# Tuning a minibinder against a PadR family regulator

The target is a PadR family transcriptional regulator from the TACK group.

Target sequence: MFNTKLKKIILHILRDKGGLHAYGIIKAFNEYTLGYYKPSTGALYPALKSLVEEGMVEEALVDGRKIYRLTDKGRIAISLDTPLQEHIKRVIAKDAPYRELWNIGKTIFSNWDKLDNSRREKVKMLVNEFEIRIREVIEGG

Starting minibinder: NEELSEAAREALEAFARAMALGLAQGYRQELIEEGITDEELLDEVTQEAYERYLEIFKEMIDE

Structure prediction before any mutation:
């Protein structure tokens, strides 16, 4: 919990504003969250240290001041966050039959205790036949 | 969705994990096909995808 959200916001700030010293990062939280969230320095520095240790952020000296900026690894990682959200939205919304597969499993598992052995065997046979027929479609045959 | 036995809930949670893993591996493969080769980065994003899908399927247990 200490703190995927905090670290992601730091990465977004550094992507958008470039290299910043620590006070610049805190100031940017106010702008980025419209004043609803501002980390303490006690939370910020461990998060920055963690990001540096992970290779996402690097420290640099500019005019005698320490600034933090994204590494190439950090730029790639944050550029993938939006595509992941969009990917999940597409999958949930449309093409793969994940909802249908979920509904089949839920029907079976929710009612399994209530089925006698004869019905259990029929369900197993149907699932096996279903898998075979799906495999035939996928393999062309 | 009246009531789930403990055994039914355990089976559904296992099923949710299996579904989430499959979808996360599919996303991993999509990233590989887009040219991402950094294994540590792929692992991190795949784990994040798995956790997000798992949360979705776990919510569906009680629908």
């Amino acid at each position: 919990m200490f703190n995927t959200k905090l670290k992601k916001i730091i990465l977004h700030i550094l992507r958008d504003k470039g290299g910043l010293h620590a006070y610049g990062i805190i100031k940017a939280f106010n702008e980025y969250t419209l004043g609803y969230y501002k980390p303490s320095t006690g939370a910020l520095y461990p998060a920055l240290k963690s990001l540096v240790e992970e290779g996402m952020v690097e420290e640099a000296l500019v005019d005698g001041r320490k600034i933090y900026r994204l590494t190439d690894k950090g730029r790639i990682a944050i550029s993938l966050d939006t595509p992941l959200q969009e990917h999940i939205k597409r999958v949930i919304a449309k093409d793969a039959p994940y909802r249908e597969l979920w509904n089949i499993g839920k029907t079976i598992f929710s009612n399994w205790d209530k089925l006698d052995n004869s019905r259990r065997e029929k369900v197993k046979m149907l699932v096996n036949e279903f898998e075979i027929r799906i495999r035939e479609v996928i393999e062309g045959g | 969705n009246e009531e789930l036995s403990e055994a039914a809930r355990e089976a559904l949670e296992a099923f949710a994990r299996a579904m989430a893993l499959g979808l996360a591996q599919g996303y991993r493969q999509e990233l590989i096909e887009e040219g991402i080769t950094d294994e540590e980065l792929l692992d991190e994003v795949t784990q994040e995808a798995y956790e997000r899908y798992l949360e979705i399927f776990k919510e569906m247990i009680d629908e």

All structures and changes in binding described here are computational predictions, unconfirmed by measurement.

## 1. G26S and E44L

In the binder, G26 on helix 1 has no lasting partner, while E44 on helix 2 grazes target K73. Due to these substitutions, the predicted interaction is reinforced, and this mutant becomes the working design.

S26 hydrogen-bonds to target H87, and L44 rests against target M56. Either the polar link or the added hydrophobic packing could explain the gain.

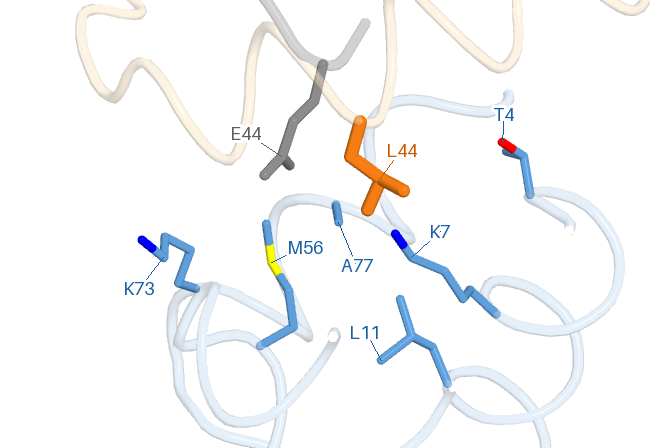
E44L near target M56 and K73, with the old side chain gray, the new one orange and target residues blue. Here and below, any dashes link polar atoms that lie close in one sampled model; a bond that most other predictions lack is treated as absent in the text.

## 2. L12V and Y53V

L12 on helix 1 lies against target K106 and F109. Y53 on helix 2 hydrogen-bonds to target H87 and packs against H87, I88 and V91. According to the prediction, this mutant binds worse than the working design.

V12 keeps target F109 and picks up W102 and S110, but V53 retains only I88. Losing tyrosine's reach and hydroxyl is a plausible cause.

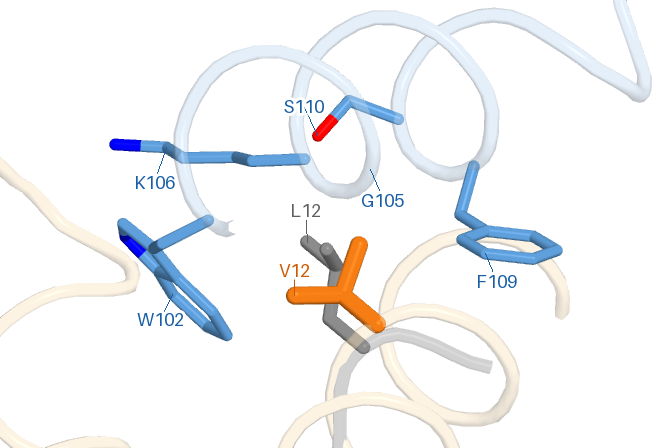
L12V beside target W102, K106, F109 and S110.

## 3. S5H and Y27Q

S5, in the opening loop, hydrogen-bonds to target D113. Y27 on helix 1 contacts target P83, L84 and H87 and hydrogen-bonds to the backbone of L80 and L84. The pair likely disfavors complex formation strongly.

No reliable binding arrangement emerges, so contacts cannot explain the result.

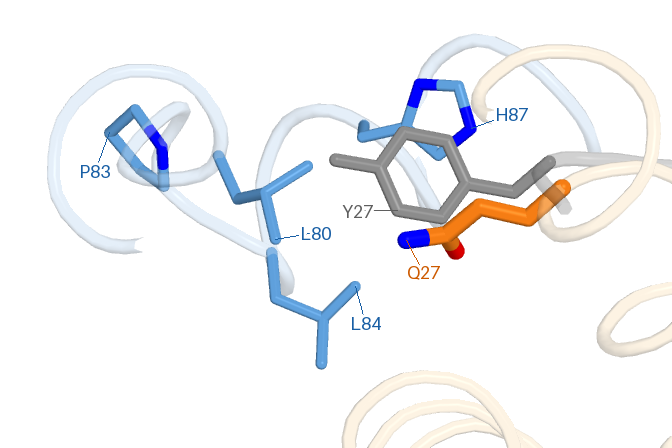
Y27Q with target L80, P83, L84 and H87.

## 4. Y27F and Q47K

Y27 gives up the hydroxyl that bonds to the target backbone, while Q47, which brushes target T4 from helix 2, gains a positive charge. The mutant is predicted to bind about as well, and the working design stays.

K47 has no steady partner, and F27 preserves the packing against target P83, L84 and H87. The ring appears to matter more than its hydroxyl.

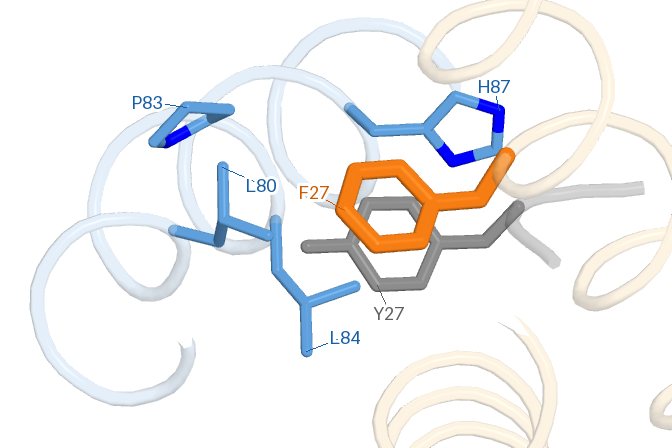
Y27F beside target P83, L84 and H87.

## 5. L4I and Y53L

Loop residue L4 touches target S110, and Y53 spans target H87, I88 and V91. This mutant is predicted to be affinity-lowering.

The binder shifts, leaving I4 in marginal contact and L53 without a steady partner. As with valine, an aliphatic side chain seems a poor stand-in for Y53, although neither was tried alone.

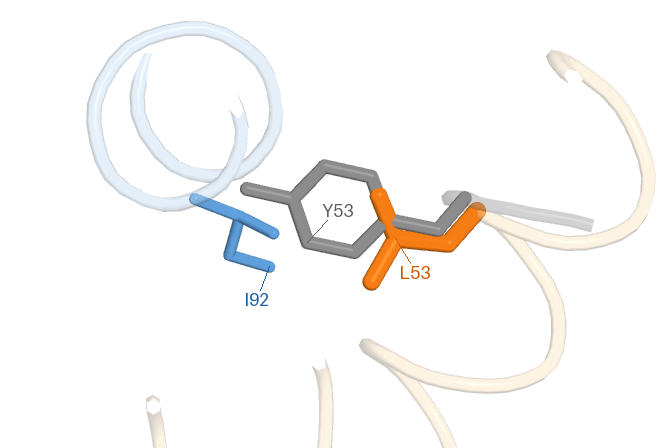
Y53L near target I92, with the old binder laid onto the new pose.

## 6. L12R and E48Q

L12 packs against target K106 and F109. E48 on helix 2 touches target T4 and L84 and forms a salt bridge with K8, close to the like-charged D81. With these substitutions, the modelled interaction is severely undermined.

The binder cannot be placed with confidence. Arginine might be repelled by target K106, and neutral glutamine cannot form the salt bridge, but both explanations are conjecture.

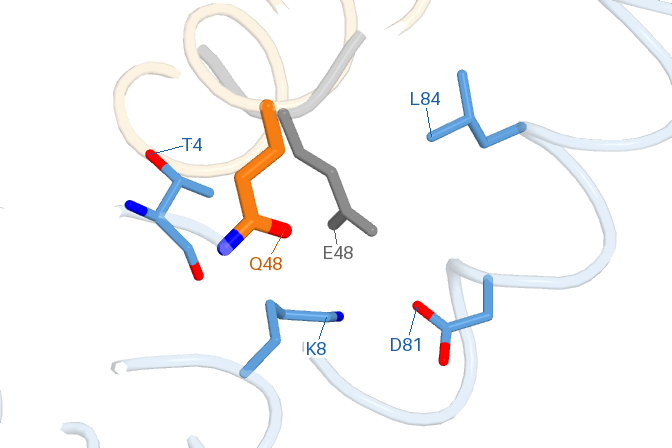
E48Q near target K8, D81 and L84, with the mutant laid onto the earlier design's pose.

## 7. E10A and L41I

E10 on helix 1 makes no steady contact, whereas L41 on helix 2 meets target M56, K73, I76, A77 and L80. According to the prediction, this mutant binds better than the working design, so both substitutions carry forward.

A10 stays off the interface, and I41 keeps only target M56, K73 and I76. The contacts do not explain the gain, though alanine might stabilize the helix.

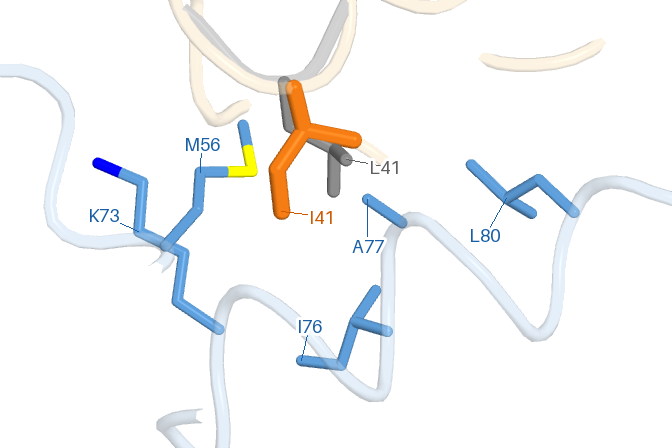
L41I among target M56, K73, I76, A77 and L80.

## 8. Y27F and R52Q

Y27 again loses its backbone-binding hydroxyl, this time alongside a change to R52 on helix 2, which hydrogen-bonds to target Q85 and touches I88. The pair likely leaves complex formation unaffected and is not kept.

F27 retains the ring contacts, and Q52 keeps both of arginine's partners. Each replacement seems to preserve the useful part of the original.

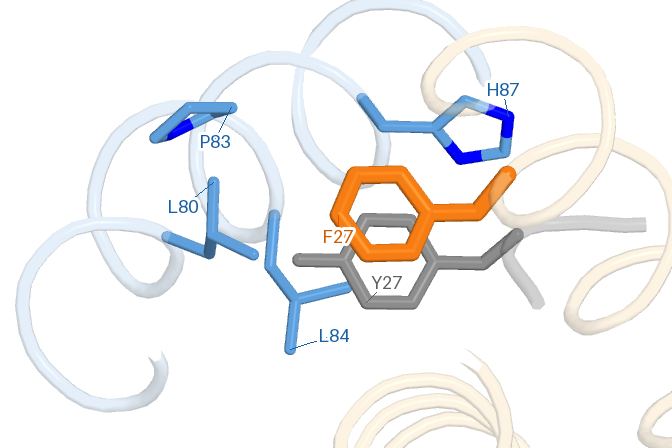
Y27F with target L80, P83, L84 and H87.

## 9. Y27I and E51K

Y27 lays its ring against target P83, L84 and H87, and E51 on helix 2 hydrogen-bonds to target T4. The mutant is expected to bind the target worse.

I27 loses target P83 and the backbone hydrogen bonds, while K51 lets go of T4. Reduced packing, the charge reversal or both may be responsible.

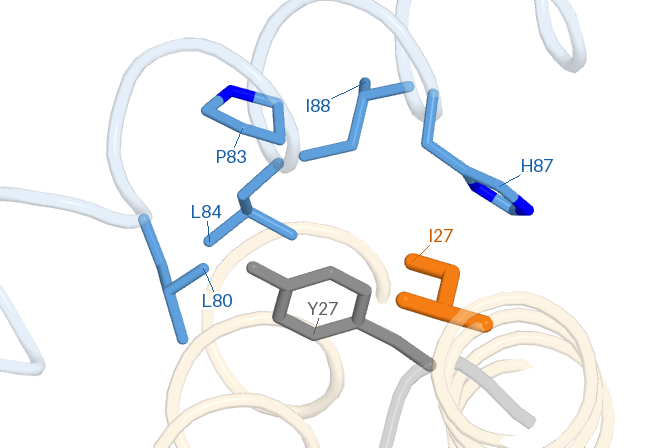
Y27I near target P83, L84 and H87.

## 10. S5T and E51M

In the working design, S5 only skims target D113, while E51 bonds to target T4. The prediction classes this mutant as affinity-lowering.

T5 behaves much like serine, but M51 finds no lasting partner. Methionine and lysine both forfeit the bond to target T4, which suggests that it is useful.

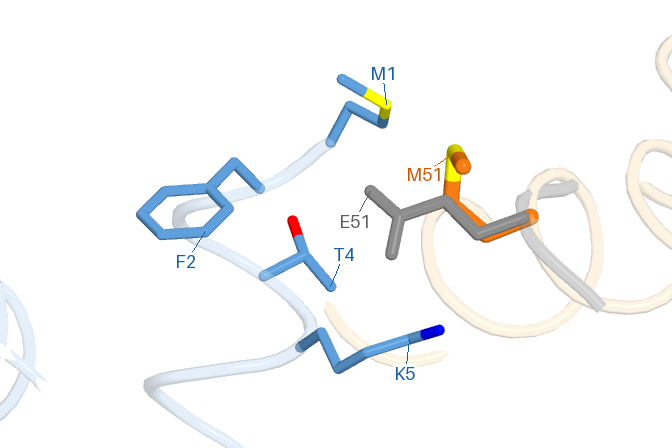
E51M near target F2, T4 and K5.

## 11. D38L and I56V

D38, in the loop between the helices, forms a salt bridge with target K73. I56 on helix 2 lightly touches target I88 and I92. Due to these substitutions, the computed interaction is greatly weakened.

There is no trustworthy complex to inspect. Leucine cannot pair with lysine's charge and valine offers less packing surface, but the cause remains uncertain.

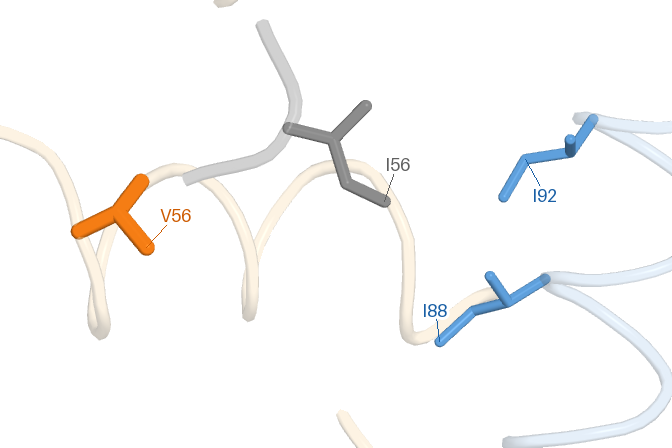
I56V near target I88 and I92, with the mutant laid onto the earlier design's pose.

## 12. E48V and I61Y

E48 pairs with target K8 and touches T4 and L84. I61, late in helix 2, packs against target W102 and makes a backbone hydrogen bond to K106. According to the prediction, this mutant binds far worse than the working design.

Y61 keeps its partners, whereas V48 holds only target L84. The lost salt bridge is a likely contributor, though tyrosine's bulk could also matter.

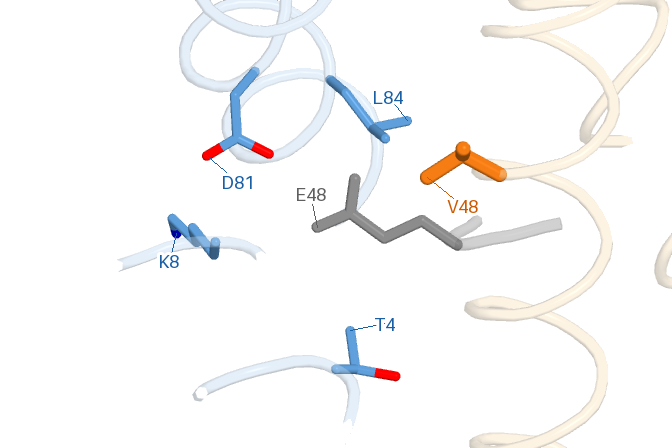
E48V beside target T4, K8, D81 and L84.

## 13. Y27P and E40R

Y27 sits against target P83, L84 and H87. E40, early in helix 2, touches target E54 and forms a salt bridge with K73. These substitutions likely disfavor complex formation by a wide margin.

P27 trades the ring's packing for contact with target V91 and a backbone bond to H87, and R40 has no stable partner. Proline may distort helix 1, while arginine cannot complement target K73.

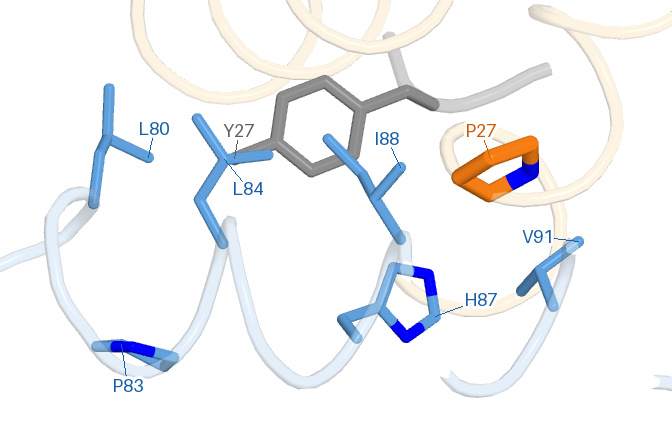
Y27P with target P83, L84, H87 and V91.

## 14. Q47K and M60K

Q47 grazes target T4, and M60, near the end of helix 2, leans on target W102. The mutant is predicted to bind the target worse.

K47 makes no steady contact, while K60 still meets target W102 and adds a backbone bond to K106. Since Q47K was tolerated in mutant 4, the likelier problem is placing a charge against tryptophan. Binder D38 also loses its salt bridge to target K73.

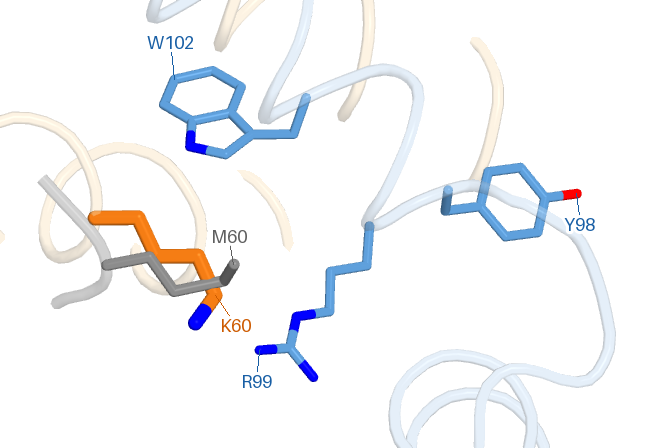
M60K beside target Y98, R99 and W102.

## 15. A16G and E48I

A16 on helix 1 touches target W102, and E48 engages target T4, K8 and L84. This mutant is computed to be affinity-lowering.

G16 scarcely reaches the tryptophan, and I48 touches only target K8, without a salt bridge. This fits a preference for glutamate at 48, although glycine may also loosen helix 1.

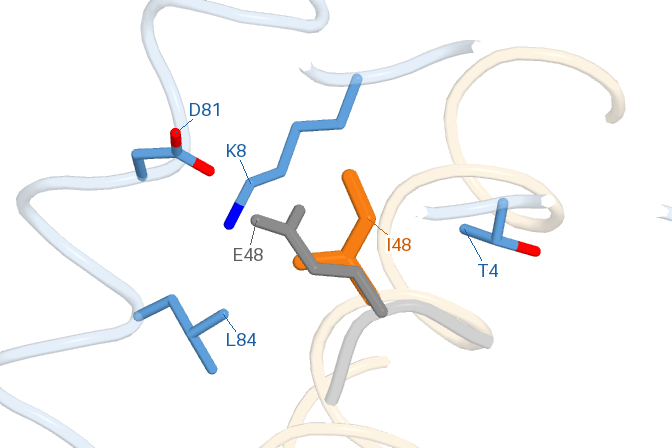
E48I near target T4, K8, D81 and L84.

## 16. Y27F and L44F

Y27 bonds to the backbone of target L80 and L84, while L44 now lies against target K7, K8 and M56. Due to these substitutions, the predicted interaction is reinforced, and both are kept.

F27 maintains the ring packing. F44 keeps leucine's partners and extends to target L11, L51, E54 and A77. Earlier mutants containing Y27F changed little, so fuller packing at 44 is the likelier explanation, though L44F was never tried alone.

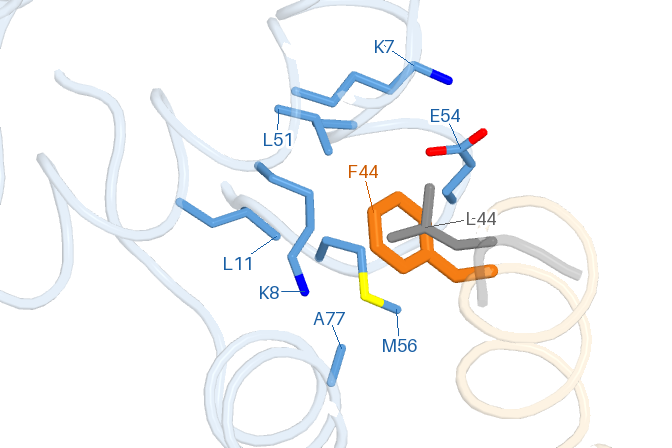
L44F among target K7, K8, L11, L51, E54, M56 and A77.

## What this target wants

The best design combines E10A, G26S, Y27F, L41I and E44F, and it is predicted to bind far better than the start.

Final sequence: NEELSEAARAALEAFARAMALGLAQSFRQELIEEGITDEEILDFVTQEAYERYLEIFKEMIDE

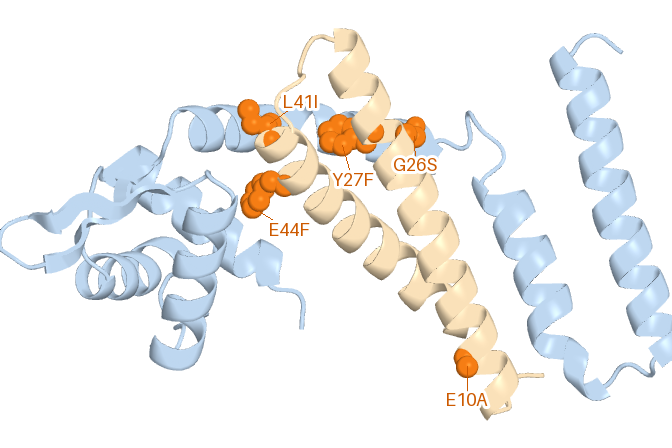
The final complex, with the target pale blue, the binder pale orange and side chains that differ from the start as orange spheres.

The predictions favor aromatic side chains on the binder: F44 in the largely hydrophobic site around target L11, L51 and M56, phenylalanine or tyrosine at 27 against target P83, L84 and H87, and Y53 across target H87, I88 and V91. Binder L12, F15, A16, F57, M60 and I61 provide nonpolar cover for the target's W102 and F109 surface, although F15 and F57 were never varied.

Around this packing, they favor matched polar groups. Acidic binder residues D38 and E40 pair with target K73, and E48 with target K8. Binder S26 and E51 hydrogen-bond to target H87 and T4, respectively.

The predictions argue against removing the rings at 27 and 53, replacing those acidic residues, adding positive charge at 12 or 60, and introducing proline or glycine into helix 1. Because every mutant carries two substitutions, each of these single-position preferences remains an inference.